Client: The target is bacterial desulfoferrodoxin, with this sequence: MKMRFFKCKHCGKVIAILKETDVPTICCGEEMIEIHAGTTDGAVEKHVPVITTHDNIVEINVGSVAHPMEDKHYIEWIALQSAQGIHIKTLQPGQEPKATFAVVDGNTVNEAYAYCNLHGLWSSK

The starting design is a 76-residue minibinder: GIVVESVEELKRLIPRAKKVIIEINGKVSYTQVKENGVFYWDDDDSDYTDEELVKSMEIWLRWRGKQKYKFIVEEN

The two are predicted to dock like this:
Amino acid sequence: MKMRFFKCKHCGKVIAILKETDVPTICCGEEMIEIHAGTTDGAVEKHVPVITTHDNIVEINVGSVAHPMEDKHYIEWIALQSAQGIHIKTLQPGQEPKATFAVVDGNTVNEAYAYCNLHGLWSSK
Amino acid sequence: GIVVESVEELKRLIPRAKKVIIEINGKVSYTQVKENGVFYWDDDDSDYTDEELVKSMEIWLRWRGKQKYKFIVEEN
């Protein structure tokens, strides 16, 4: 399953769609806009999530150079998609731009996502 | 520039600072430049008072991992 994310251009709400239909999602009187990874002018080395796996632990850092975690500029959440399912960790300013997930034996990691409040959605792919 | 080794040293230098640089693993990664009494990060439009910038740098110093952080203050 490929994760799809949508954003309201008025209030900034972000959702993930678990089951898509032909009916658009409306927020603040207008259709929500699908957002795509890596489409803003943010720096790649600071935004692309980096996946590291050791034993039954998957660690995701955003990015290869640590992203700011300031009140006005931070990574809002990190998501991991794997054979085990979807894991999400929300972040607050002052935390490391990092998520750590426990996984079962034989789990296959597919893709990680990160969302920057200023520079939008980013993916490991 | 002056390499900062503690939060106390940063607090002493910030009032006169023109620029604060964060090097990560030996590479200049972020620059904050003071204009009209406030700092602007090179990555966003946000402004930071001296106190807000000190708090930010203190947070960076608390982070533990494989990346090595160095803070450099430039005065006028």

Consultant: All structures and binding outcomes here are computed predictions, not laboratory measurements.

Client: What do the binder changes D47->N, I59->L and R64->F do together?

Consultant: They give a predicted loss. In the starting binder, loop residue D47 forms a salt bridge with target K72, I59 in the second helix rests against target G94, and loop residue R64 grazes target E96 and K98. The variant cannot be placed reliably on the target. Removing the charge that pairs with K72 may contribute, but the three effects cannot be separated.

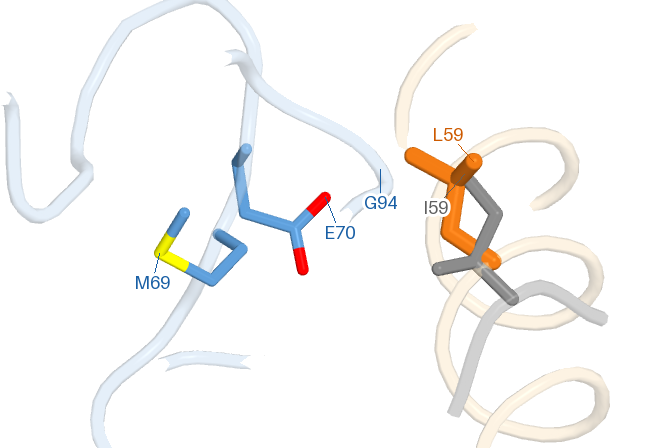
I59->L is shown near target M69, E70 and G94, with the old side chain gray, the new one orange and target residues blue. Dashes in these pictures mark polar contacts in a single prediction; the discussion ignores those that don't recur across predictions.

Client: What about S46->Q, again on the starting design?

Consultant: Predicted binding is improved, and this becomes the running best. Both serine and glutamine at this loop position lie against target K72. Elsewhere, binder Y48 shifts from target E70 to K72, and binder E52 gains a salt bridge to that same lysine. The longer side chain may help its neighbours gather around K72.

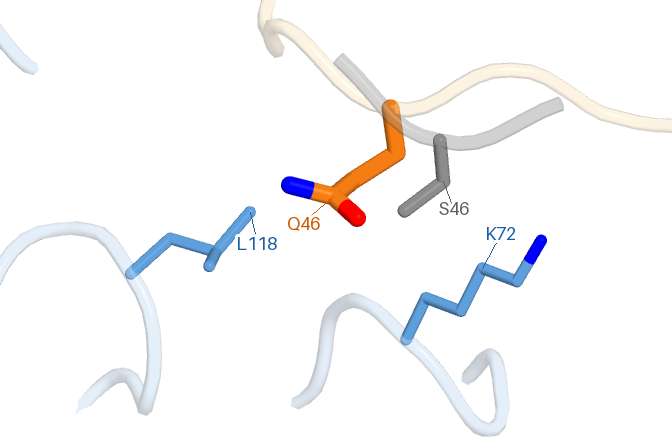
S46->Q is shown with target K72 and L118.

Client: Keeping Q46, how does D44->H fare?

Consultant: It is expected to hurt badly. The aspartate sits in a binder loop, hydrogen-bonding to target H73 and nestling against H73 and L118. With histidine, no dependable binding arrangement emerges. A mostly neutral ring is probably a poor substitute for a compact carboxylate beside the target's histidine.

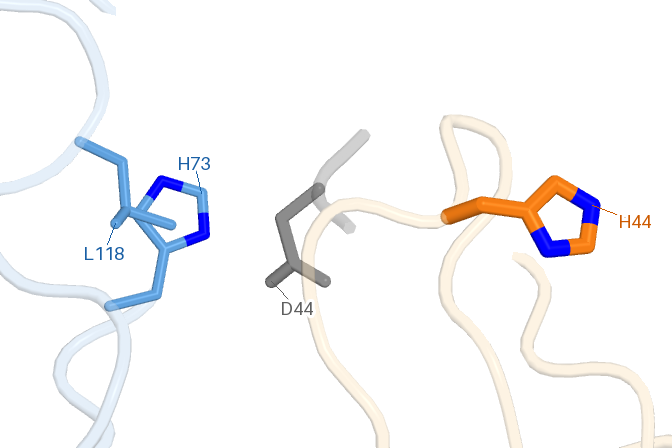
D44->H is overlaid on the earlier design's pose beside target H73 and L118.

Client: And D44->N at the same position?

Consultant: Predicted binding is reduced. Asparagine keeps the hydrogen bond to target H73 and the packing with H73 and L118, while binder Y48 adds a hydrogen bond to target E70. The contacts therefore don't explain the loss. Since asparagine is close to aspartate in shape, the negative charge itself may matter.

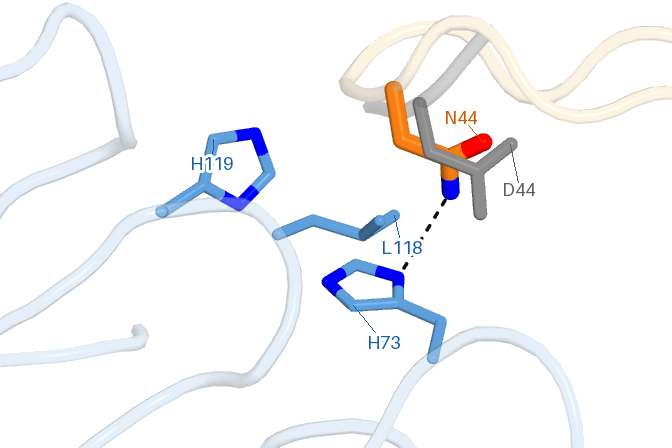
D44->N appears with target H73, L118 and H119.

Client: What happens with I59->T and W63->R?

Consultant: The pair is predicted to destabilize the complex severely. Binder I59 touches target G94, while loop residue W63 spreads across target M69, Q95, E96 and P97 and hydrogen-bonds to the G94 backbone. The variant has no trustworthy placement. A flexible, charged arginine seems unlikely to replace that broad aromatic surface, though threonine may share the blame.

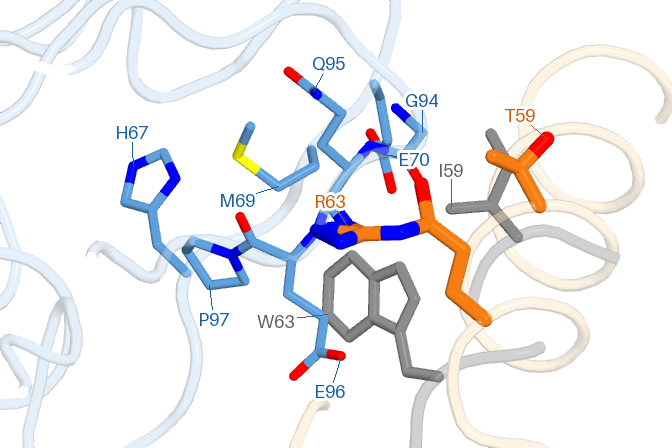
W63->R and I59->T are shown near target M69, G94, Q95, E96 and P97.

Client: How about D43->T, Q46->N and Q67->F in one trial?

Consultant: That brings a large predicted loss. All three are loop positions: in the running best, D43 pairs with the charge of target K46, Q46 leans on target K72, and Q67 hydrogen-bonds to the backbone of target S64. Phenylalanine's side chain cannot make that bond, but the variant's position is too uncertain to single out a cause.

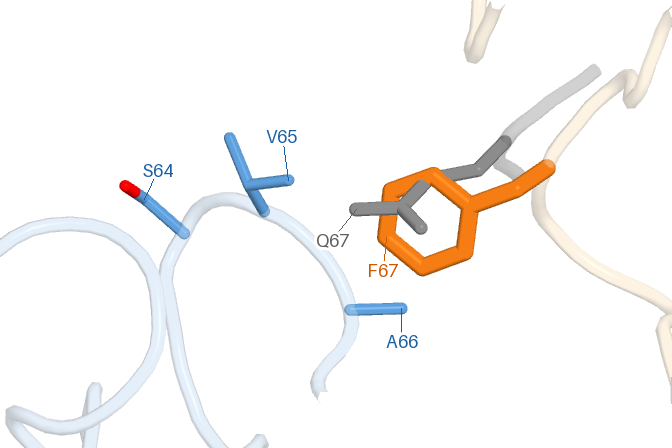
Q67->F is laid onto the earlier design's pose near target S64, V65 and A66.

Client: What does G65->Y do by itself?

Consultant: It is expected to make a weaker binder. The loop glycine has no steady target contact, whereas tyrosine hydrogen-bonds to target N61 and lies against N61 and A66. The backbone of binder R64 also gains a hydrogen bond to target E96. These additions don't account for the loss, so more contacts alone are no guarantee. The running best keeps its glycine.

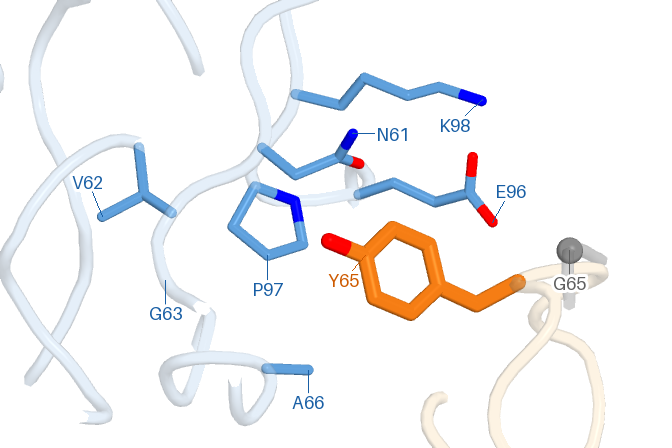
G65->Y is shown among target N61, V62, G63, A66, E96 and P97.

Client: Suppose the changes are Q46->P and W63->F.

Consultant: The result is a predicted loss. Binder F63 still covers target M69, Q95, E96 and P97, but lacks the ring NH with which tryptophan can bond to the G94 backbone. Binder P46 keeps the contact with target K72 and reaches H73 and L118, while binder D44 loses its hold on both. Either disruption could outweigh the new contacts of binder Y48 and S56 with target E70.

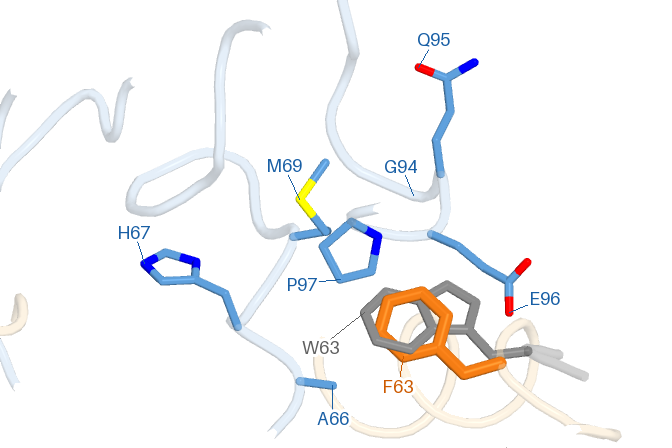
W63->F appears beside target M69, G94, Q95, E96 and P97.

Client: What is the prediction for W60->Y with R64->Y?

Consultant: Predicted binding is sharply reduced. Binder W60, in the second helix, sits against target A66 and P68 and hydrogen-bonds to E70, while binder R64 only brushes target E96. No reliable complex emerges for the variant. Tyrosine at 60 may be unable to match tryptophan's combination of reach and hydrogen-bond geometry.

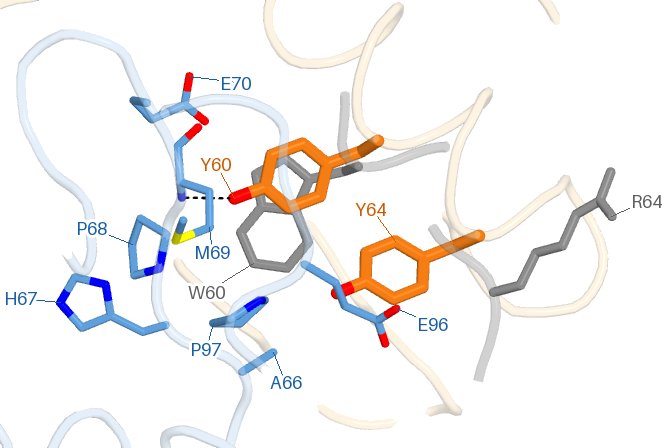
W60->Y and R64->Y are shown with target A66, P68, E70 and E96.

Client: And R64->Y alone?

Consultant: It is expected to hurt, though less than the pair. A glancing contact with target E96 becomes one with A66. Binder Y48 picks up target E70, but binder W60 loses its packing with target P68 and its hydrogen bond to E70, so the harm may be indirect. The comparison also suggests that W60->Y adds damage of its own in the pair.

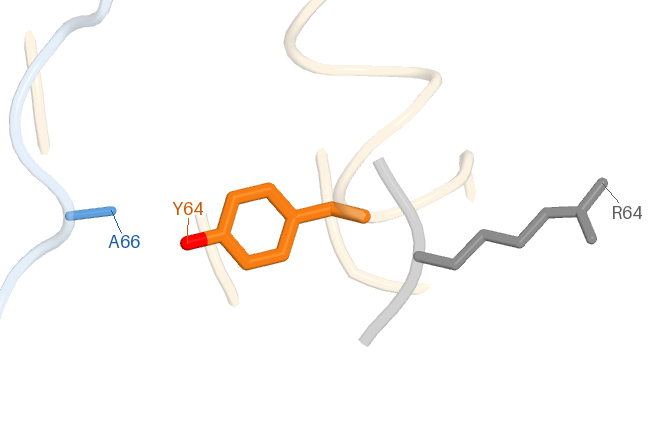
R64->Y is shown near target A66, with the old binder laid onto the new pose.

Client: How do D43->N and K55->R turn out?

Consultant: They are predicted to destabilize the complex greatly. Both original residues form salt bridges, binder D43 with target K46 and binder K55, in the second helix, with target D71. Asparagine removes one charge, and arginine keeps the other but reshapes it. Without a credible placement for the variant, it is unclear which matters.

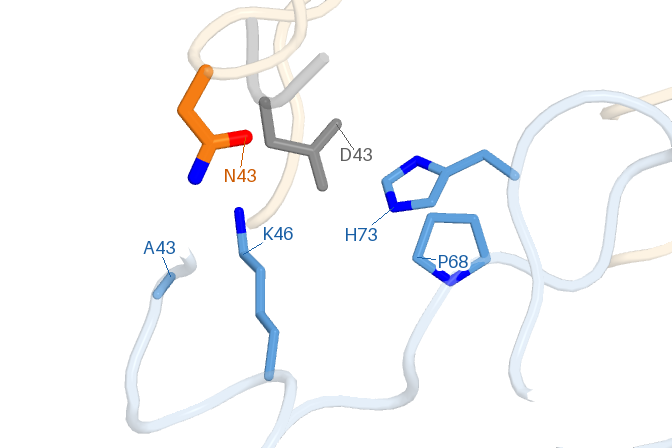
D43->N appears with target A43, K46, P68 and H73.

Client: What about D44->T together with E52->Q?

Consultant: This is expected to be a much weaker binder. The changes neutralize two binder acids, D44 against target H73 and L118, and helix residue E52 opposite target K72. The new contacts cannot be assigned with confidence. Losing negative charge beside these target residues is a plausible cause, consistent with the D44->N trial.

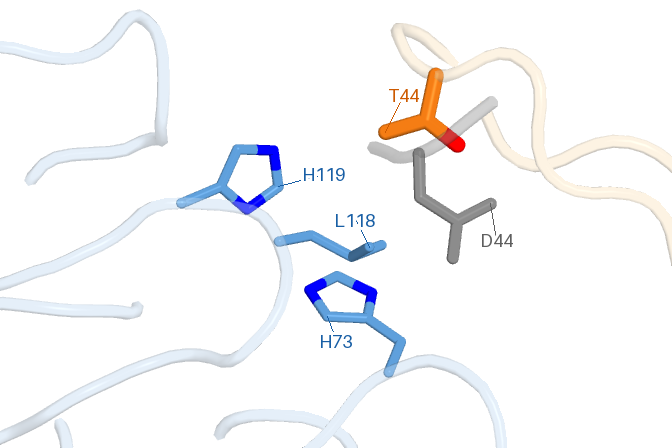
D44->T is overlaid on the earlier design's pose near target H73, L118 and H119.

Client: What does D44->Y give?

Consultant: A predicted loss. Tyrosine makes no lasting target contact, giving up the aspartate's interactions with target H73 and L118, and binder Y48 slips from target K72 to E70. Bulk alone is an unlikely explanation, since the smaller histidine fares worse. The common thread seems to be the missing carboxylate.

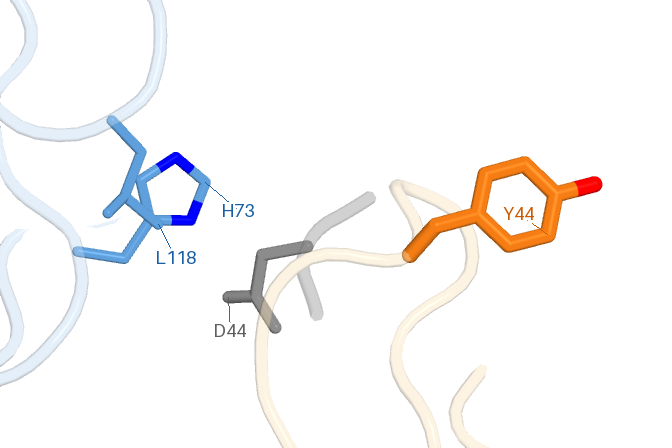
D44->Y is shown beside target H73 and L118.

Client: How does the running best respond to I59->S with G65->Y?

Consultant: With a predicted gain, so both changes join Q46 in the running best. Serine touches target G94 as isoleucine does. Unlike glycine, binder Y65 engages the target, lying against N61, A66 and P97 and hydrogen-bonding to the V62 and G63 backbone. The backbones of binder R64 and Y65 bond to target E96, and binder Y48 adds contact with target E70. Because G65->Y alone is expected to hurt, serine makes the difference in this setting, perhaps by leaving room for the loop to settle differently.

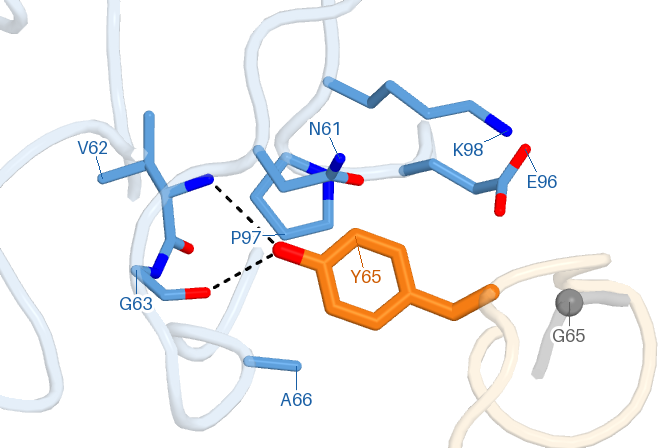
G65->Y appears with target N61, V62, G63, A66, E96 and P97.

Client: From there, what do D43->I, L61->K and R64->K do?

Consultant: They are predicted to stabilize the complex greatly, and all three are carried forward. Binder D43 by now only skims target K46, H73 and H119, whereas isoleucine fits against K46, P68 and H73. A hydrophobic side chain may suit those two rings and the lysine's carbon chain. Binder position 61, in the second helix, has no steady target contact before or after, and K64 only grazes target E96, losing the backbone bond.

Elsewhere, binder W63 adds packing with target G94, and binder K66 gains a salt bridge to target E59. Binder Y65 trades its contacts with target N61, V62 and G63 for a hydrogen bond to the A66 backbone. Isoleucine is an appealing explanation, but no trial isolates it.

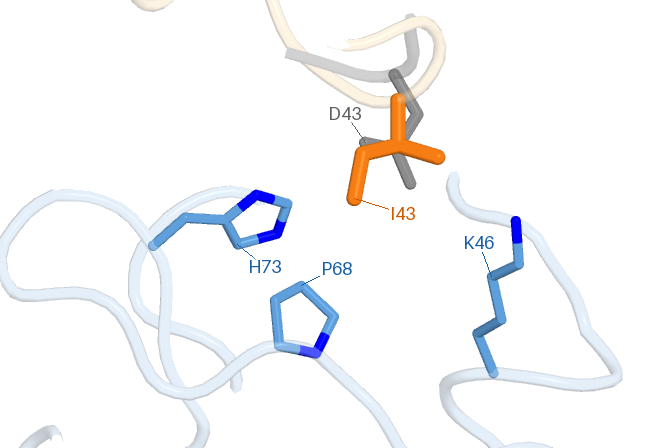
D43->I is shown with target K46, P68 and H73.

Client: What follows from Q46->P and Y65->G on that design?

Consultant: Predicted binding falls steeply. Glycine removes the ring that meets target A66, and proline replaces the glutamine beside target K72. The variant finds no convincing position. One loop may become too loose and the other too constrained, but their shares are unknown.

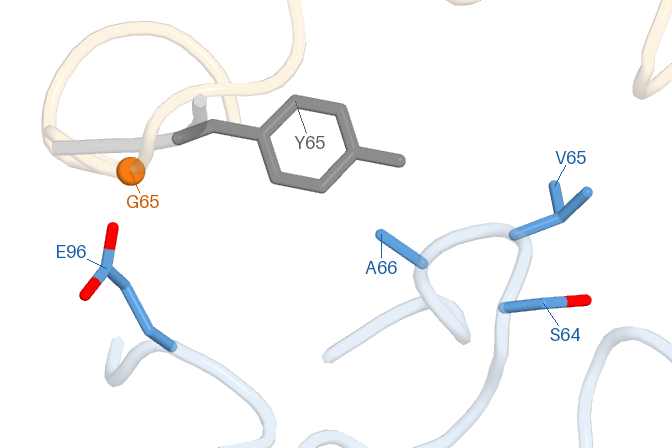
Y65->G appears near target S64, V65, A66 and E96.

Client: And I43->H with D44->L?

Consultant: Together they are expected to hurt greatly. Histidine puts a polar ring where isoleucine meets target K46, P68 and H73, and leucine cannot supply the aspartate's hydrogen bond to H73. The resulting arrangement is uncertain, but these adjacent binder positions seem to prefer opposite chemistry, nonpolar at 43 and acidic at 44.

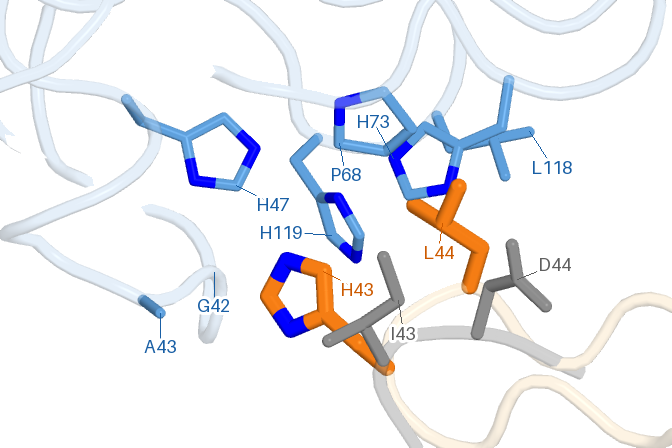
I43->H and D44->L are laid onto the earlier design's pose near target P68, H73, L118 and H119.

Client: What about V7->K, I43->D and S59->I?

Consultant: That is a large predicted loss. Binder position 7, in the first helix, makes no steady target contact either way, and position 59 still touches target G94. Aspartate at 43 forms a salt bridge with target K46 in place of isoleucine's broader packing. Binder W60 regains target P68 and E70, but binder K66 loses its salt bridge, W63 loses its packing with target G94, and binder Y65 bonds to target E96 instead of A66. Packing at 43 may be worth more than the charge pair, although the other changes could contribute.

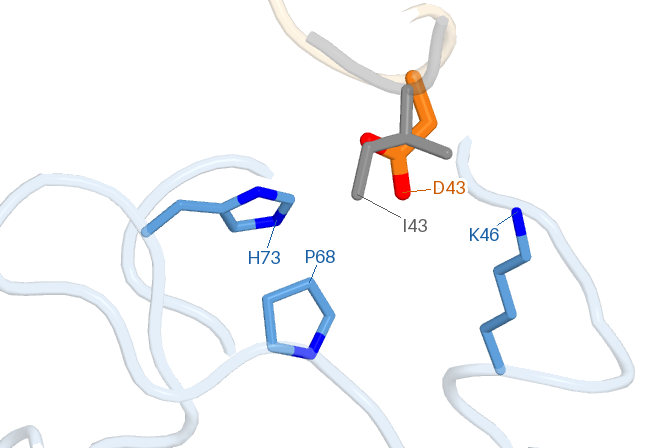
I43->D is shown beside target K46, P68 and H73.

Client: How do S29->V, W41->H and Y48->W fare?

Consultant: The variant is expected to be a far weaker binder. In the running best, S29 in the second strand bonds through its backbone to target K46, W41 in the third strand covers target P68 and E70, and loop residue Y48 lies along target E70 and K72. Shrinking one aromatic residue while enlarging another may spoil the fit, but no reliable structure is available to confirm that.

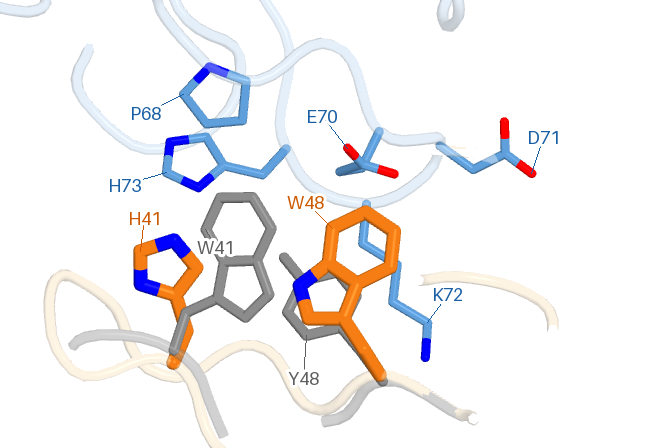
Y48->W and W41->H are overlaid on the earlier design's pose near target P68, E70 and K72.

Client: Which design is best overall?

Consultant: The one carrying D43->I, S46->Q, I59->S, L61->K, R64->K and G65->Y. Its predicted binding is greatly improved over the start, and its interface is modelled with confidence. Its sequence is: GIVVESVEELKRLIPRAKKVIIEINGKVSYTQVKENGVFYWDIDDQDYTDEELVKSMESWKRWKYKQKYKFIVEEN

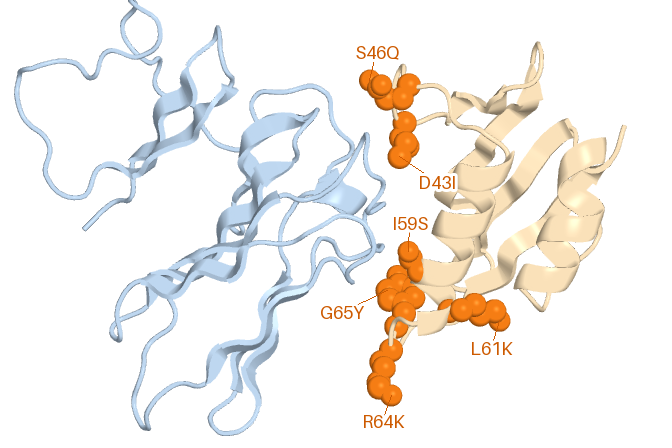
The whole final complex is shown with the target pale blue, the binder pale orange and side chains that differ from the start as orange spheres.

Client: So what does this target want from a binder?

Consultant: The predictions favor nonpolar coverage of the target's loops, bordered by specific polar contacts. Binder Y30, W41 and a hydrophobic I43 surround target P68, binder W60 meets target A66, and binder W63 spans target M69 and G94 through P97. They favor aspartate at binder position 44 for target H73, and binder Q46, D47, Y48 and E52 around target K72, supplying both packing and negative charge. Tyrosine at binder position 65 is favored in company with the small serine at 59. The lysines at binder positions 61 and 64 belong to the best combination, but their separate worth is unknown.

The predictions argue against replacing binder D44, even with asparagine, and against tyrosine at 64. Combinations that replace the interface tryptophans, put proline at 46 or neutralize the acids facing target K72 are also disfavored, though there the blame is less certain.